Interviewer: The target is the phosphocarrier protein HPr from Actinomycetota: MREEITITNPAGLHARPAAEFVKRAKASASNISVTANDKTVNAKSMLGILKLGATLGTTVTIEVDGDDAGEVLEDFRELLSEEG

The starting nanobody, numbered sequentially along its chain, is: QVQLQESGGGLVQPGSSLRLSCAASAFMFSLYDMHWVRQAPGKGPEWVSIISSDGGSTNYATSVKGRFSISRDNPSKTLYLQMNSLRPEDSAVYYCARGSIYADPDNWGEAFIKYRGQGTQVTVSS

The predicted pose of the binder on its target:
């Protein structure tokens, strides 16, 4: 399952939102990759996520390969739109 | 979209016990603190209890401490509230509510507004 999400969270994929993103990725048994700014990283890697440079207004492509893809993408969608 | 459904309410006599259930779907249940919140007719919502995402920490409103017990089963995505020694003032619609992304126990009001089920009626009367 693959989805493009435009970040509306002012913090982007940094600081606390990035930590929560990686936490969700690590809790999933699925293979999860994130593409932004011409980079593709493993969503379970905190360093990888931070290196994406994905900020407010960036569109990320998230690919989830596994049985929980619907739940994972829902959580990511909410996290990337949350003002926090 | 977050889905929560409460069940197990009913009409009981004072001193009775009830066990409420909350079935969760469409989100990663095991990662969220969960709340029980109740609302009596004509009153504002009242926080009842919280359980941490892993089930390791619980807390209760003073009015229910020692009588109510919150628990969860993460594999089945189910939240429970065991209610013992029920009193007439416990009569309310009971809601489960999902905690915020950033684990803030004081944020139960936002959880109640945004991430709750339809509720289950508990009525305690003779």
């Amino acid at each position: 399952m693959r989805e493009e999400i435009t970040i509306t969270n002012p913090a982007g994929l940094h600081a606390r939102p990035a930590a929560e993103f990686v936490k969700r990725a690590k809790a999933s048994a699925s293979n999860i990759s994130v593409t932004a700014n011409d980079k593709t990283v493993n969503a379970k890697s905190m360093l990888g996520i931070l290196k994406l440079g994905a900020t407010l207004g960036t569109t990320v492509t998230i690919e989830v390969d596994g049985d929980d893809a619907g739940e994972v993408l829902e959580d990511f969608r909410e996290l990337l739109s949350e003002e926090g | 979209q977050v889905q929560l459904q409460e069940s197990g309410g009913g009409l009981v006599q004072p001193g009775s016990s009830l066990r409420l259930s909350c079935a969760a779907s469409a989100f990663m249940f095991s990662l969220y603190d969960m709340h029980w919140v109740r609302q009596a007719p004509g009153k504002g919502p009242e926080w009842v209890s919280i359980i941490s995402s892993d089930g390791g920490s619980t807390n209760y409103a003073t009015s229910v401490k020692g009588r109510f017990s919150i628990s969860r089963d993460n594999p089945s995505k189910t939240l429970y509230l065991q209610m013992n020694s029920l009193r007439p003032e416990d009569s309310a619609v009971y809601y489960c509510a999902r905690g915020s992304i950033y684990a803030d126990p004081d944020n139960w009001g936002e959880a109640f507004i945004k991430y709750r089920g339809q509720g289950t009626q508990v009525t305690v009367s003779s």

Designer: All structures and outcomes here are computed predictions, untested by experiment.

Interviewer: The first step gives the binder tyrosine in place of Leu31 in CDR1 and valine in place of Tyr115 in CDR3. What happens?

Designer: It ranks far worse. Leu31 rests against the target's Arg24 and Ala27, while Tyr115 packs against and hydrogen-bonds to its Glu78. The variant has no reliable pose. A ring at 31 may be too bulky, and valine cannot make that hydrogen bond, but either mutation could be responsible.

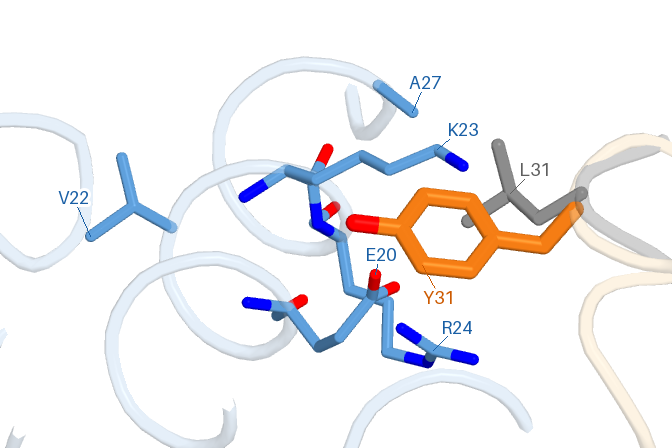
Tyrosine in place of Leu31, overlaid on the parent pose near target Lys23, Arg24 and Ala27, with the old side chain gray, the new one orange and target residues blue. The close-ups each come from a single predicted structure, whose polar contacts are dashed; the text goes by what most predictions agree on, which may be fewer bonds.

Interviewer: What about phenylalanine in place of Ile101 and leucine in place of Tyr102, both in CDR3?

Designer: That pair also ranks far worse. Ile101 lies against the target's Glu20, Glu78, Leu79 and Glu82. Tyr102 meets its Arg16 and Glu20, with a backbone hydrogen bond to Arg16. Both replacements are hydrophobic, yet the binder cannot be placed with confidence, which suggests that shape matters here.

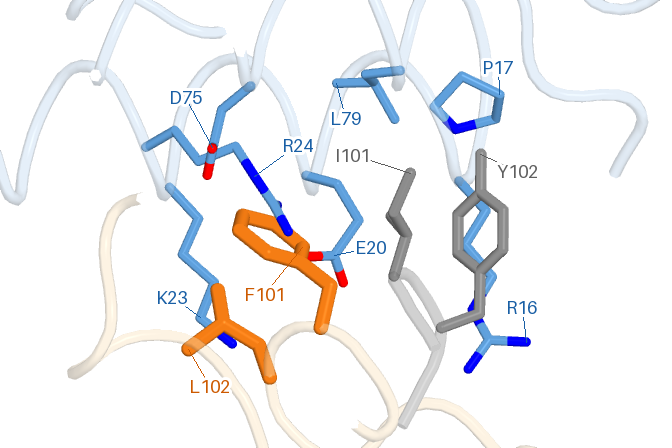
Phenylalanine and leucine in place of Ile101 and Tyr102, overlaid on the parent pose near target Arg16, Glu20 and Leu79.

Interviewer: And glycine in place of both Ala26 in CDR1 and Tyr102?

Designer: The result is far worse than the parent sequence, with no dependable pose. Ala26 only grazes the target's Glu71 and Glu74, so losing the Tyr102 ring is the likelier cause, though glycine could loosen either loop.

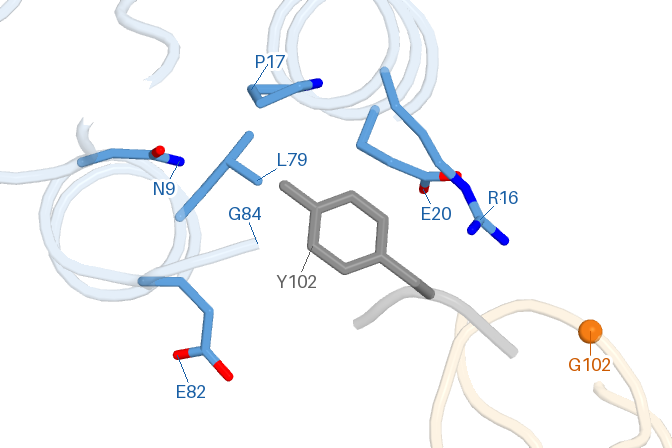
Glycine in place of Tyr102, overlaid on the parent pose near target Arg16, Pro17 and Glu20.

Interviewer: How does threonine in place of Tyr102 do alone?

Designer: It ranks far worse, leaving the binder's position uncertain. Threonine keeps a hydroxyl, but its short, branched side chain probably cannot cover the target's Arg16 and Glu20 as the ring does.

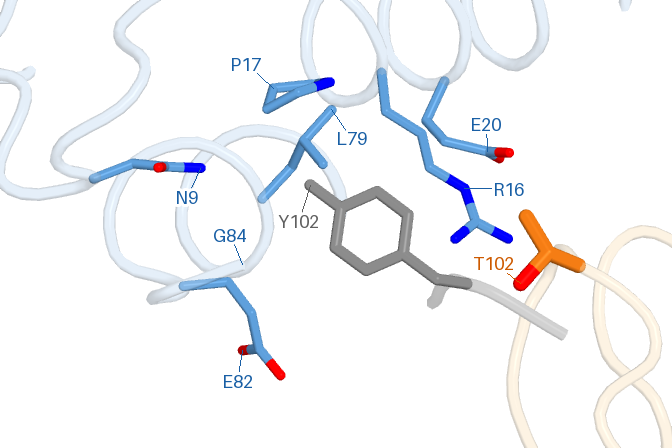
Threonine in place of Tyr102, overlaid on the parent pose near target Arg16, Glu20 and Leu79.

Interviewer: In CDR1, what comes of valine in place of Phe27?

Designer: A far worse ranking, and no trustworthy pose. Phe27 only brushes the target's Glu71 and Asp75, so its contacts don't explain this. The large side chain may instead support the loop, positioning the binder's Met28 against the target.

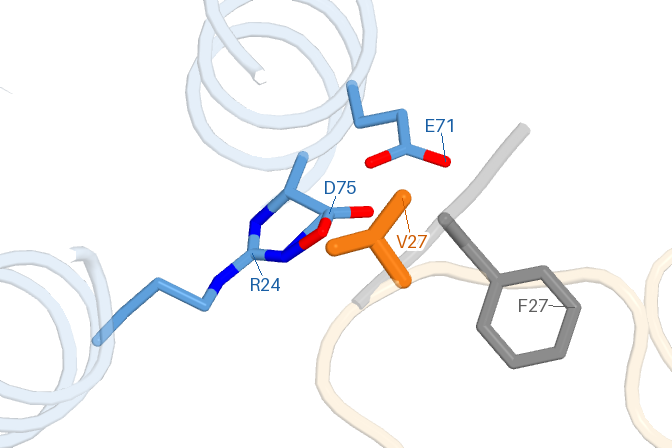
Valine in place of Phe27, near target Arg24, Glu71 and Asp75.

Interviewer: And next door, leucine in place of Ala26?

Designer: The ranking is essentially unchanged, so the parent sequence stays. Leucine skims the target's Glu71 and Glu74 just as alanine does, and its extra bulk apparently finds little to pack against.

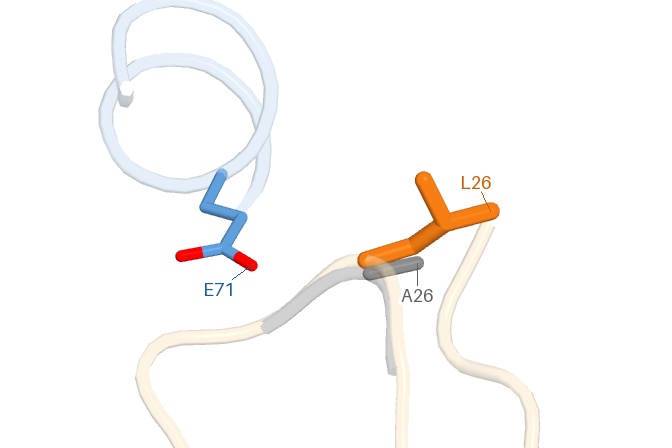
Leucine in place of Ala26, near target Glu71.

Interviewer: What does valine in place of Ile101 do?

Designer: It ranks worse, and the pose becomes uncertain. Valine keeps the branching but is a carbon shorter. Isoleucine's extra reach may be needed to fill the space between the target's Leu79 and the surrounding glutamates.

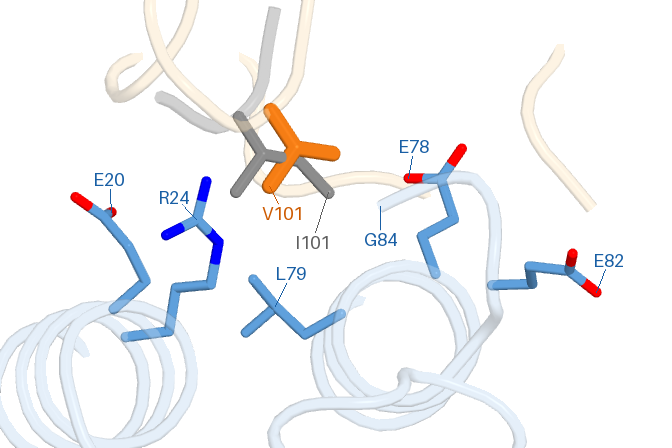
Valine in place of Ile101, near target Glu20, Glu78, Leu79 and Glu82.

Interviewer: How about lysine in place of Ser30 in CDR1?

Designer: This one ranks better and becomes the parent sequence. Serine has no lasting contact with the target, whereas lysine packs against its Ala27 and hydrogen-bonds to that residue's backbone. Length probably helps: the carbon chain supplies packing surface and carries the amine within reach of a backbone carbonyl.

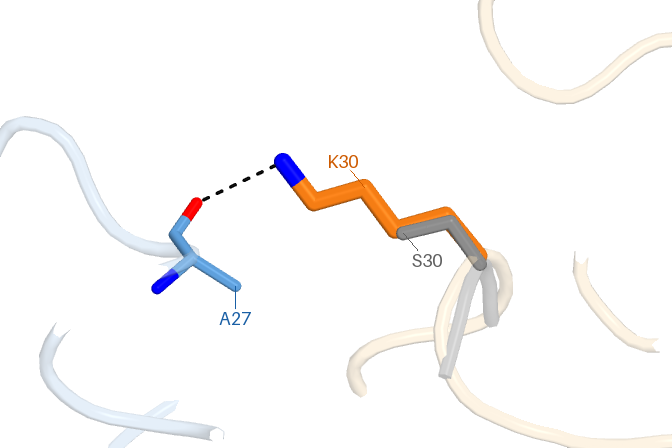
Lysine in place of Ser30, beside target Ala27.

Interviewer: With Lys30 carried forward, what follows from glutamate in place of Leu31?

Designer: The design ranks far worse and has no settled pose. Glutamate might seem a natural partner for the target's Arg24, but leucine packs against both that arginine and Ala27. The spot seems to favor a compact nonpolar side chain, which also fits the earlier tyrosine variant.

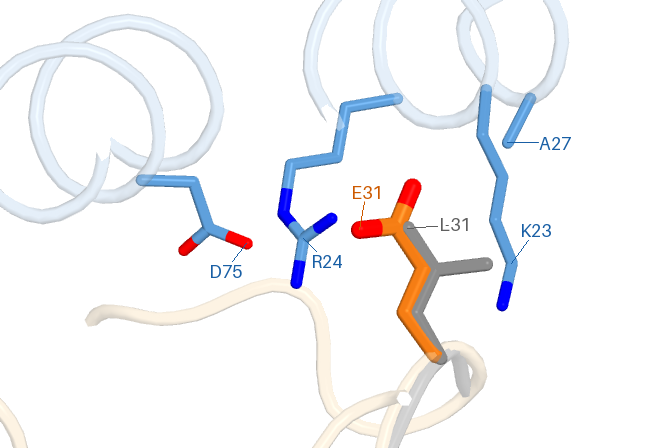
Glutamate in place of Leu31, overlaid on the parent pose near target Lys23, Arg24 and Ala27.

Interviewer: And asparagine in place of the binder's Phe27?

Designer: Far worse than the parent sequence, with no reliable placement. There is little direct contact to lose. Since valine is nonpolar but small, and asparagine is polar, the loop may need hydrophobic bulk here.

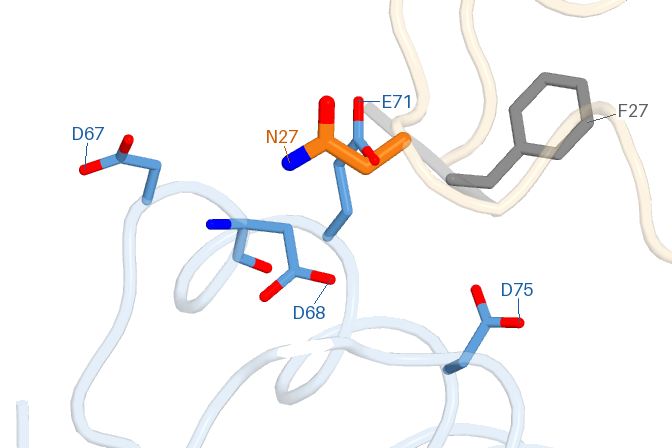
Asparagine in place of Phe27, overlaid on the parent pose near target Asp68, Glu71 and Asp75.

Interviewer: Staying in CDR1, how does phenylalanine in place of Met28 fare?

Designer: It ranks far worse. Met28 nestles among the target's Arg24, Ala27, Ser28, Glu71, Val72 and Asp75, and its backbone hydrogen-bonds to Asp75. With phenylalanine, no convincing pose emerges. Flexible methionine can plausibly follow a groove between helices that a rigid ring cannot enter.

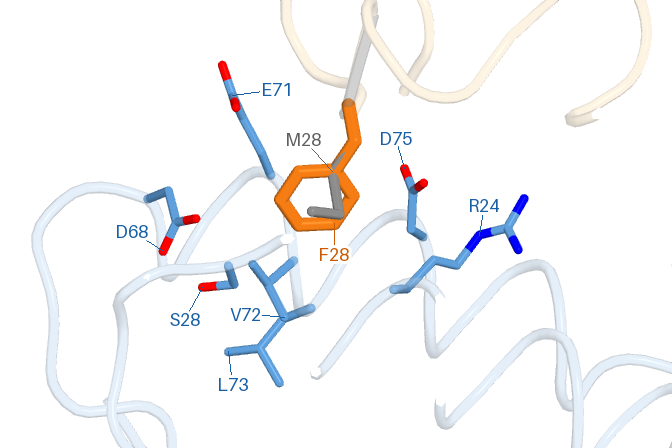
Phenylalanine in place of Met28, overlaid on the parent pose near target Arg24, Glu71, Val72 and Asp75.

Interviewer: This step combines methionine in place of Phe27 with serine in place of Gly99 in CDR3. Where does it land?

Designer: It ranks better, and both mutations enter the parent sequence. Met27 grazes the target's Glu71 and Asp75 as phenylalanine does, and position 99 makes no consistent contact either way. The gains appear elsewhere: Ile101 adds a backbone hydrogen bond to target Arg16 and packing against Arg24, while Tyr102 reaches target Pro17. Serine may restrain CDR3 in a useful shape, but the mutations' effects cannot be separated.

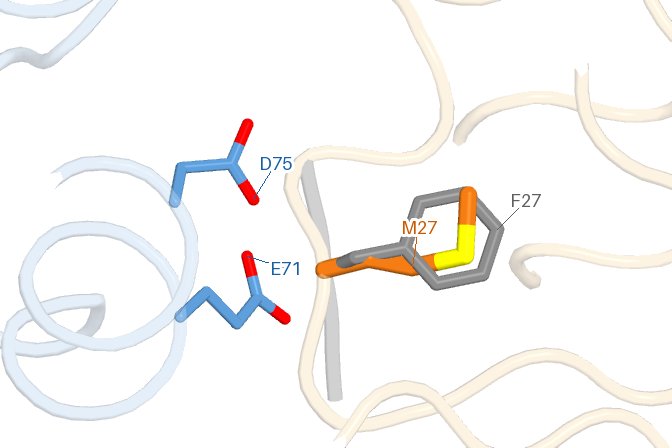
Methionine in place of Phe27, near target Glu71 and Asp75.

Interviewer: Further along CDR3, what about proline in place of Asp106?

Designer: That ranks better and is carried forward. Neither residue holds a contact with the target, although the binder's framework Lys77 now packs against target Glu71. Proline may stiffen the loop, or removing a negative charge may suit this acidic site. The contacts don't settle the cause.

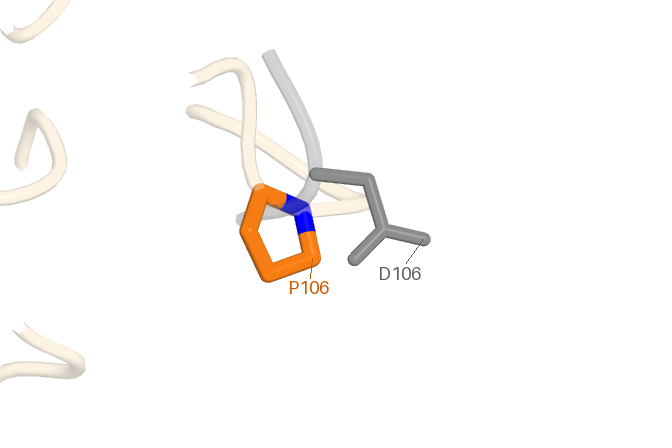
Proline in place of Asp106, with no target residue close enough to draw.

Interviewer: And alanine in place of Asp104, in the same loop?

Designer: It ranks about level with the parent sequence, so Asp104 stays. Neither side chain steadily engages the target. Removing a negative charge from CDR3 is apparently not enough in itself.

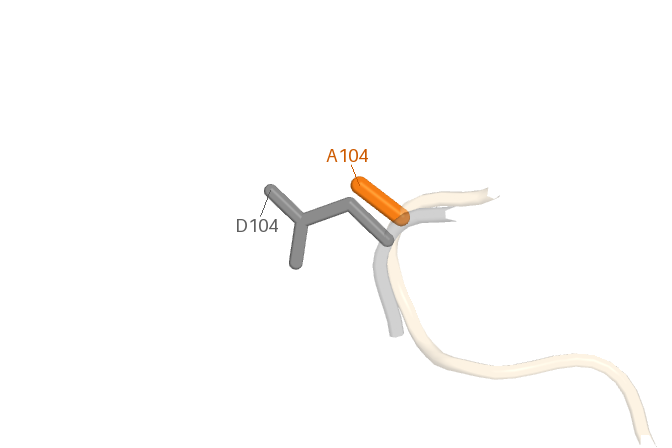
Alanine in place of Asp104, with no target residue within drawing range.

Interviewer: What happens with arginine in place of Tyr102?

Designer: The variant ranks far worse. Tyr102 by now lies against the target's Arg16, Pro17, Glu20 and Leu79, and hydrogen-bonds to the Leu79 backbone. Arginine keeps that bond but loses the packing, and Ile101 loses its contact with target Glu20. This points to the ring's surface as important, though a positive charge near Arg16 may also hurt.

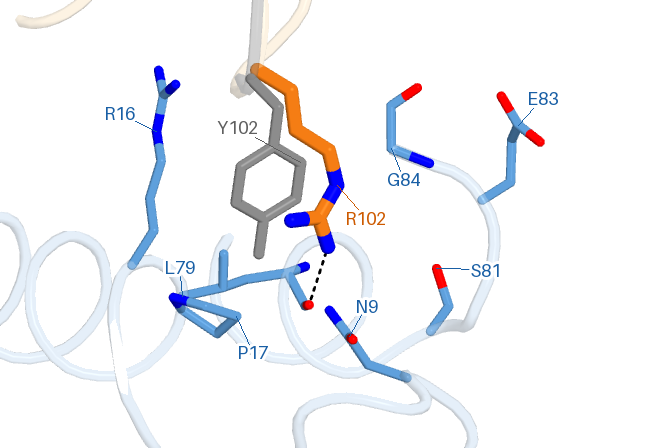
Arginine in place of Tyr102, near target Arg16, Pro17 and Leu79.

Interviewer: How about tyrosine in place of Ala26, together with phenylalanine in place of Met27?

Designer: Together they rank better, giving a new parent sequence with the original Phe27 restored. Before and after, position 26 only brushes the target's Glu74, and position 27 its Glu71 and Asp75, so the contacts leave the gain unexplained. The rings might brace CDR1, but neither can take the credit alone.

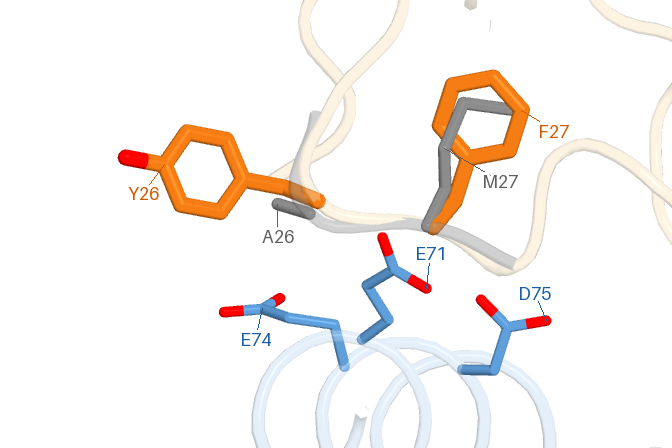
Tyrosine in place of Ala26 and phenylalanine in place of Met27, near target Glu71, Glu74 and Asp75.

Interviewer: What does phenylalanine in place of Ile101 do on its own?

Designer: It ranks far worse. The ring still meets the target's Arg24, Glu78 and Leu79, but the Glu20 packing and the backbone hydrogen bond to Arg16 disappear. Neighboring Tyr102 also loses its contact with target Pro17 and its bond to the Leu79 backbone. The larger side chain seems to push the loop out of position.

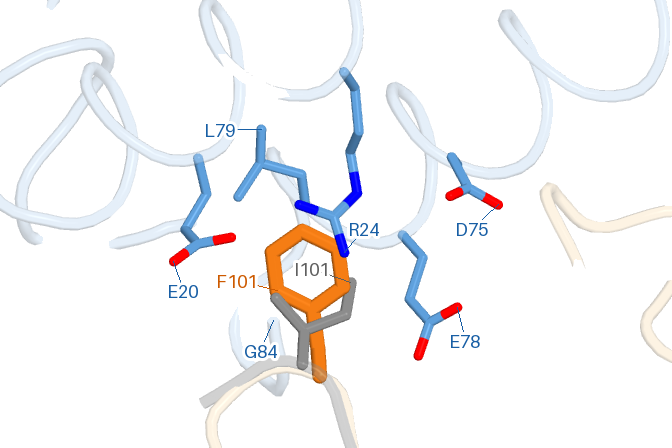
Phenylalanine in place of Ile101, near target Glu20, Arg24, Glu78 and Leu79.

Interviewer: And lysine in place of Ile101, with serine in place of Tyr102?

Designer: That combination ranks far worse, with no credible pose. Lysine could in principle pair with the target's Glu20 or Glu78, but both original residues provide close packing around its Glu20 and Leu79. A charged chain and a small polar one probably cannot replace that fit.

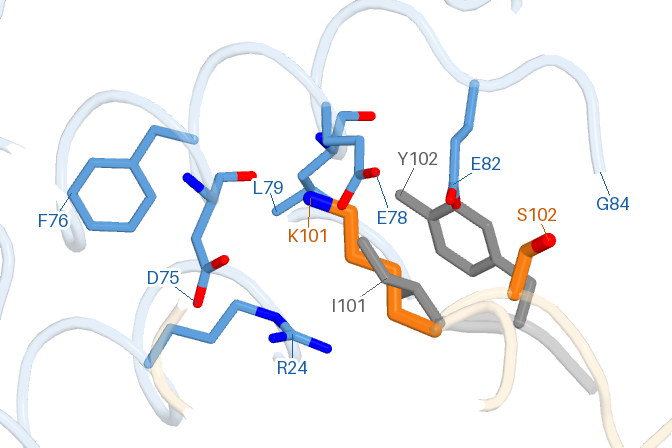
Lysine and serine in place of Ile101 and Tyr102, near target Arg24, Glu78 and Leu79.

Interviewer: In CDR1, what about lysine in place of Phe27 and phenylalanine in place of Tyr32?

Designer: The ranking is far worse, and the binder's placement is unresolved. Tyr32 hydrogen-bonds to the target's Arg24 and Asp75 and packs against Asp75. Phenylalanine lacks the hydroxyl for those bonds, while lysine puts a charge where hydrophobic bulk seems preferred. Either could account for the drop.

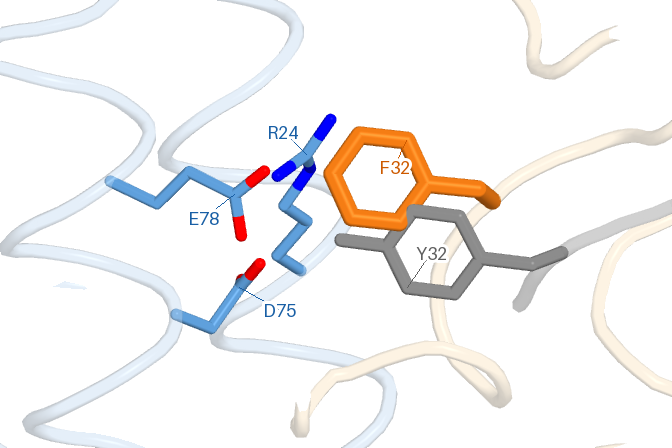
Phenylalanine in place of Tyr32, near target Arg24, Asp75 and Glu78.

Interviewer: Which design ranks best overall?

Designer: The one with tyrosine in place of Ala26, lysine in place of Ser30, serine in place of Gly99 and proline in place of Asp106. It ranks far better than the start, and its interface is confidently predicted. Its sequence is: QVQLQESGGGLVQPGSSLRLSCAASYFMFKLYDMHWVRQAPGKGPEWVSIISSDGGSTNYATSVKGRFSISRDNPSKTLYLQMNSLRPEDSAVYYCARSSIYADPPNWGEAFIKYRGQGTQVTVSS

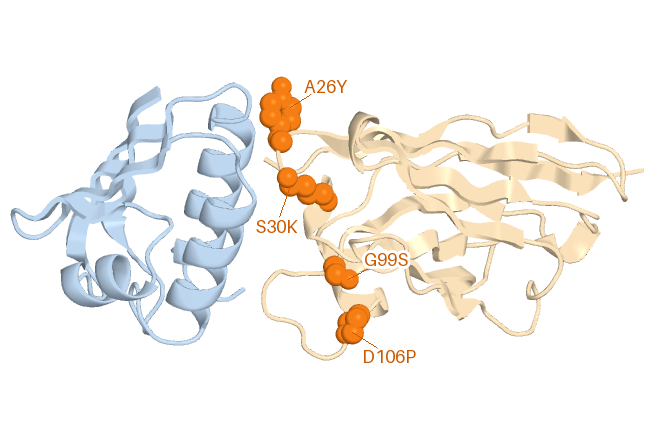
The whole final complex, with the target pale blue, the binder pale orange and side chains that differ from the start as orange spheres.

Interviewer: So what does this target want from a binder?

Designer: The predictions favor closely fitted packing, even though the site is rich in charged residues. In CDR1, that means flexible Met28 between the helices, nonpolar Leu31 against target Arg24 and Ala27, long Lys30 reaching the Ala27 backbone, and Tyr32 bonding to target Arg24 and Asp75. In CDR3, they favor isoleucine at 101, over both smaller and larger side chains, and tyrosine at 102.

Around that core, the binder's Lys77 and Arg98 form predicted salt bridges with target Glu71 and Glu78, respectively. Its Tyr115 hydrogen-bonds to target Glu78 and its Gln1 backbone to target Glu74, though no step isolates these contacts.

Residues with little contact count too. The predictions favor a large hydrophobic residue at binder position 27, proline at 106, and the combinations that bring in Tyr26 and Ser99. They argue against a small or polar residue at 27, a rigid ring at 28, and trading the packing at 31, 101 or 102 for a charge, however complementary it looks.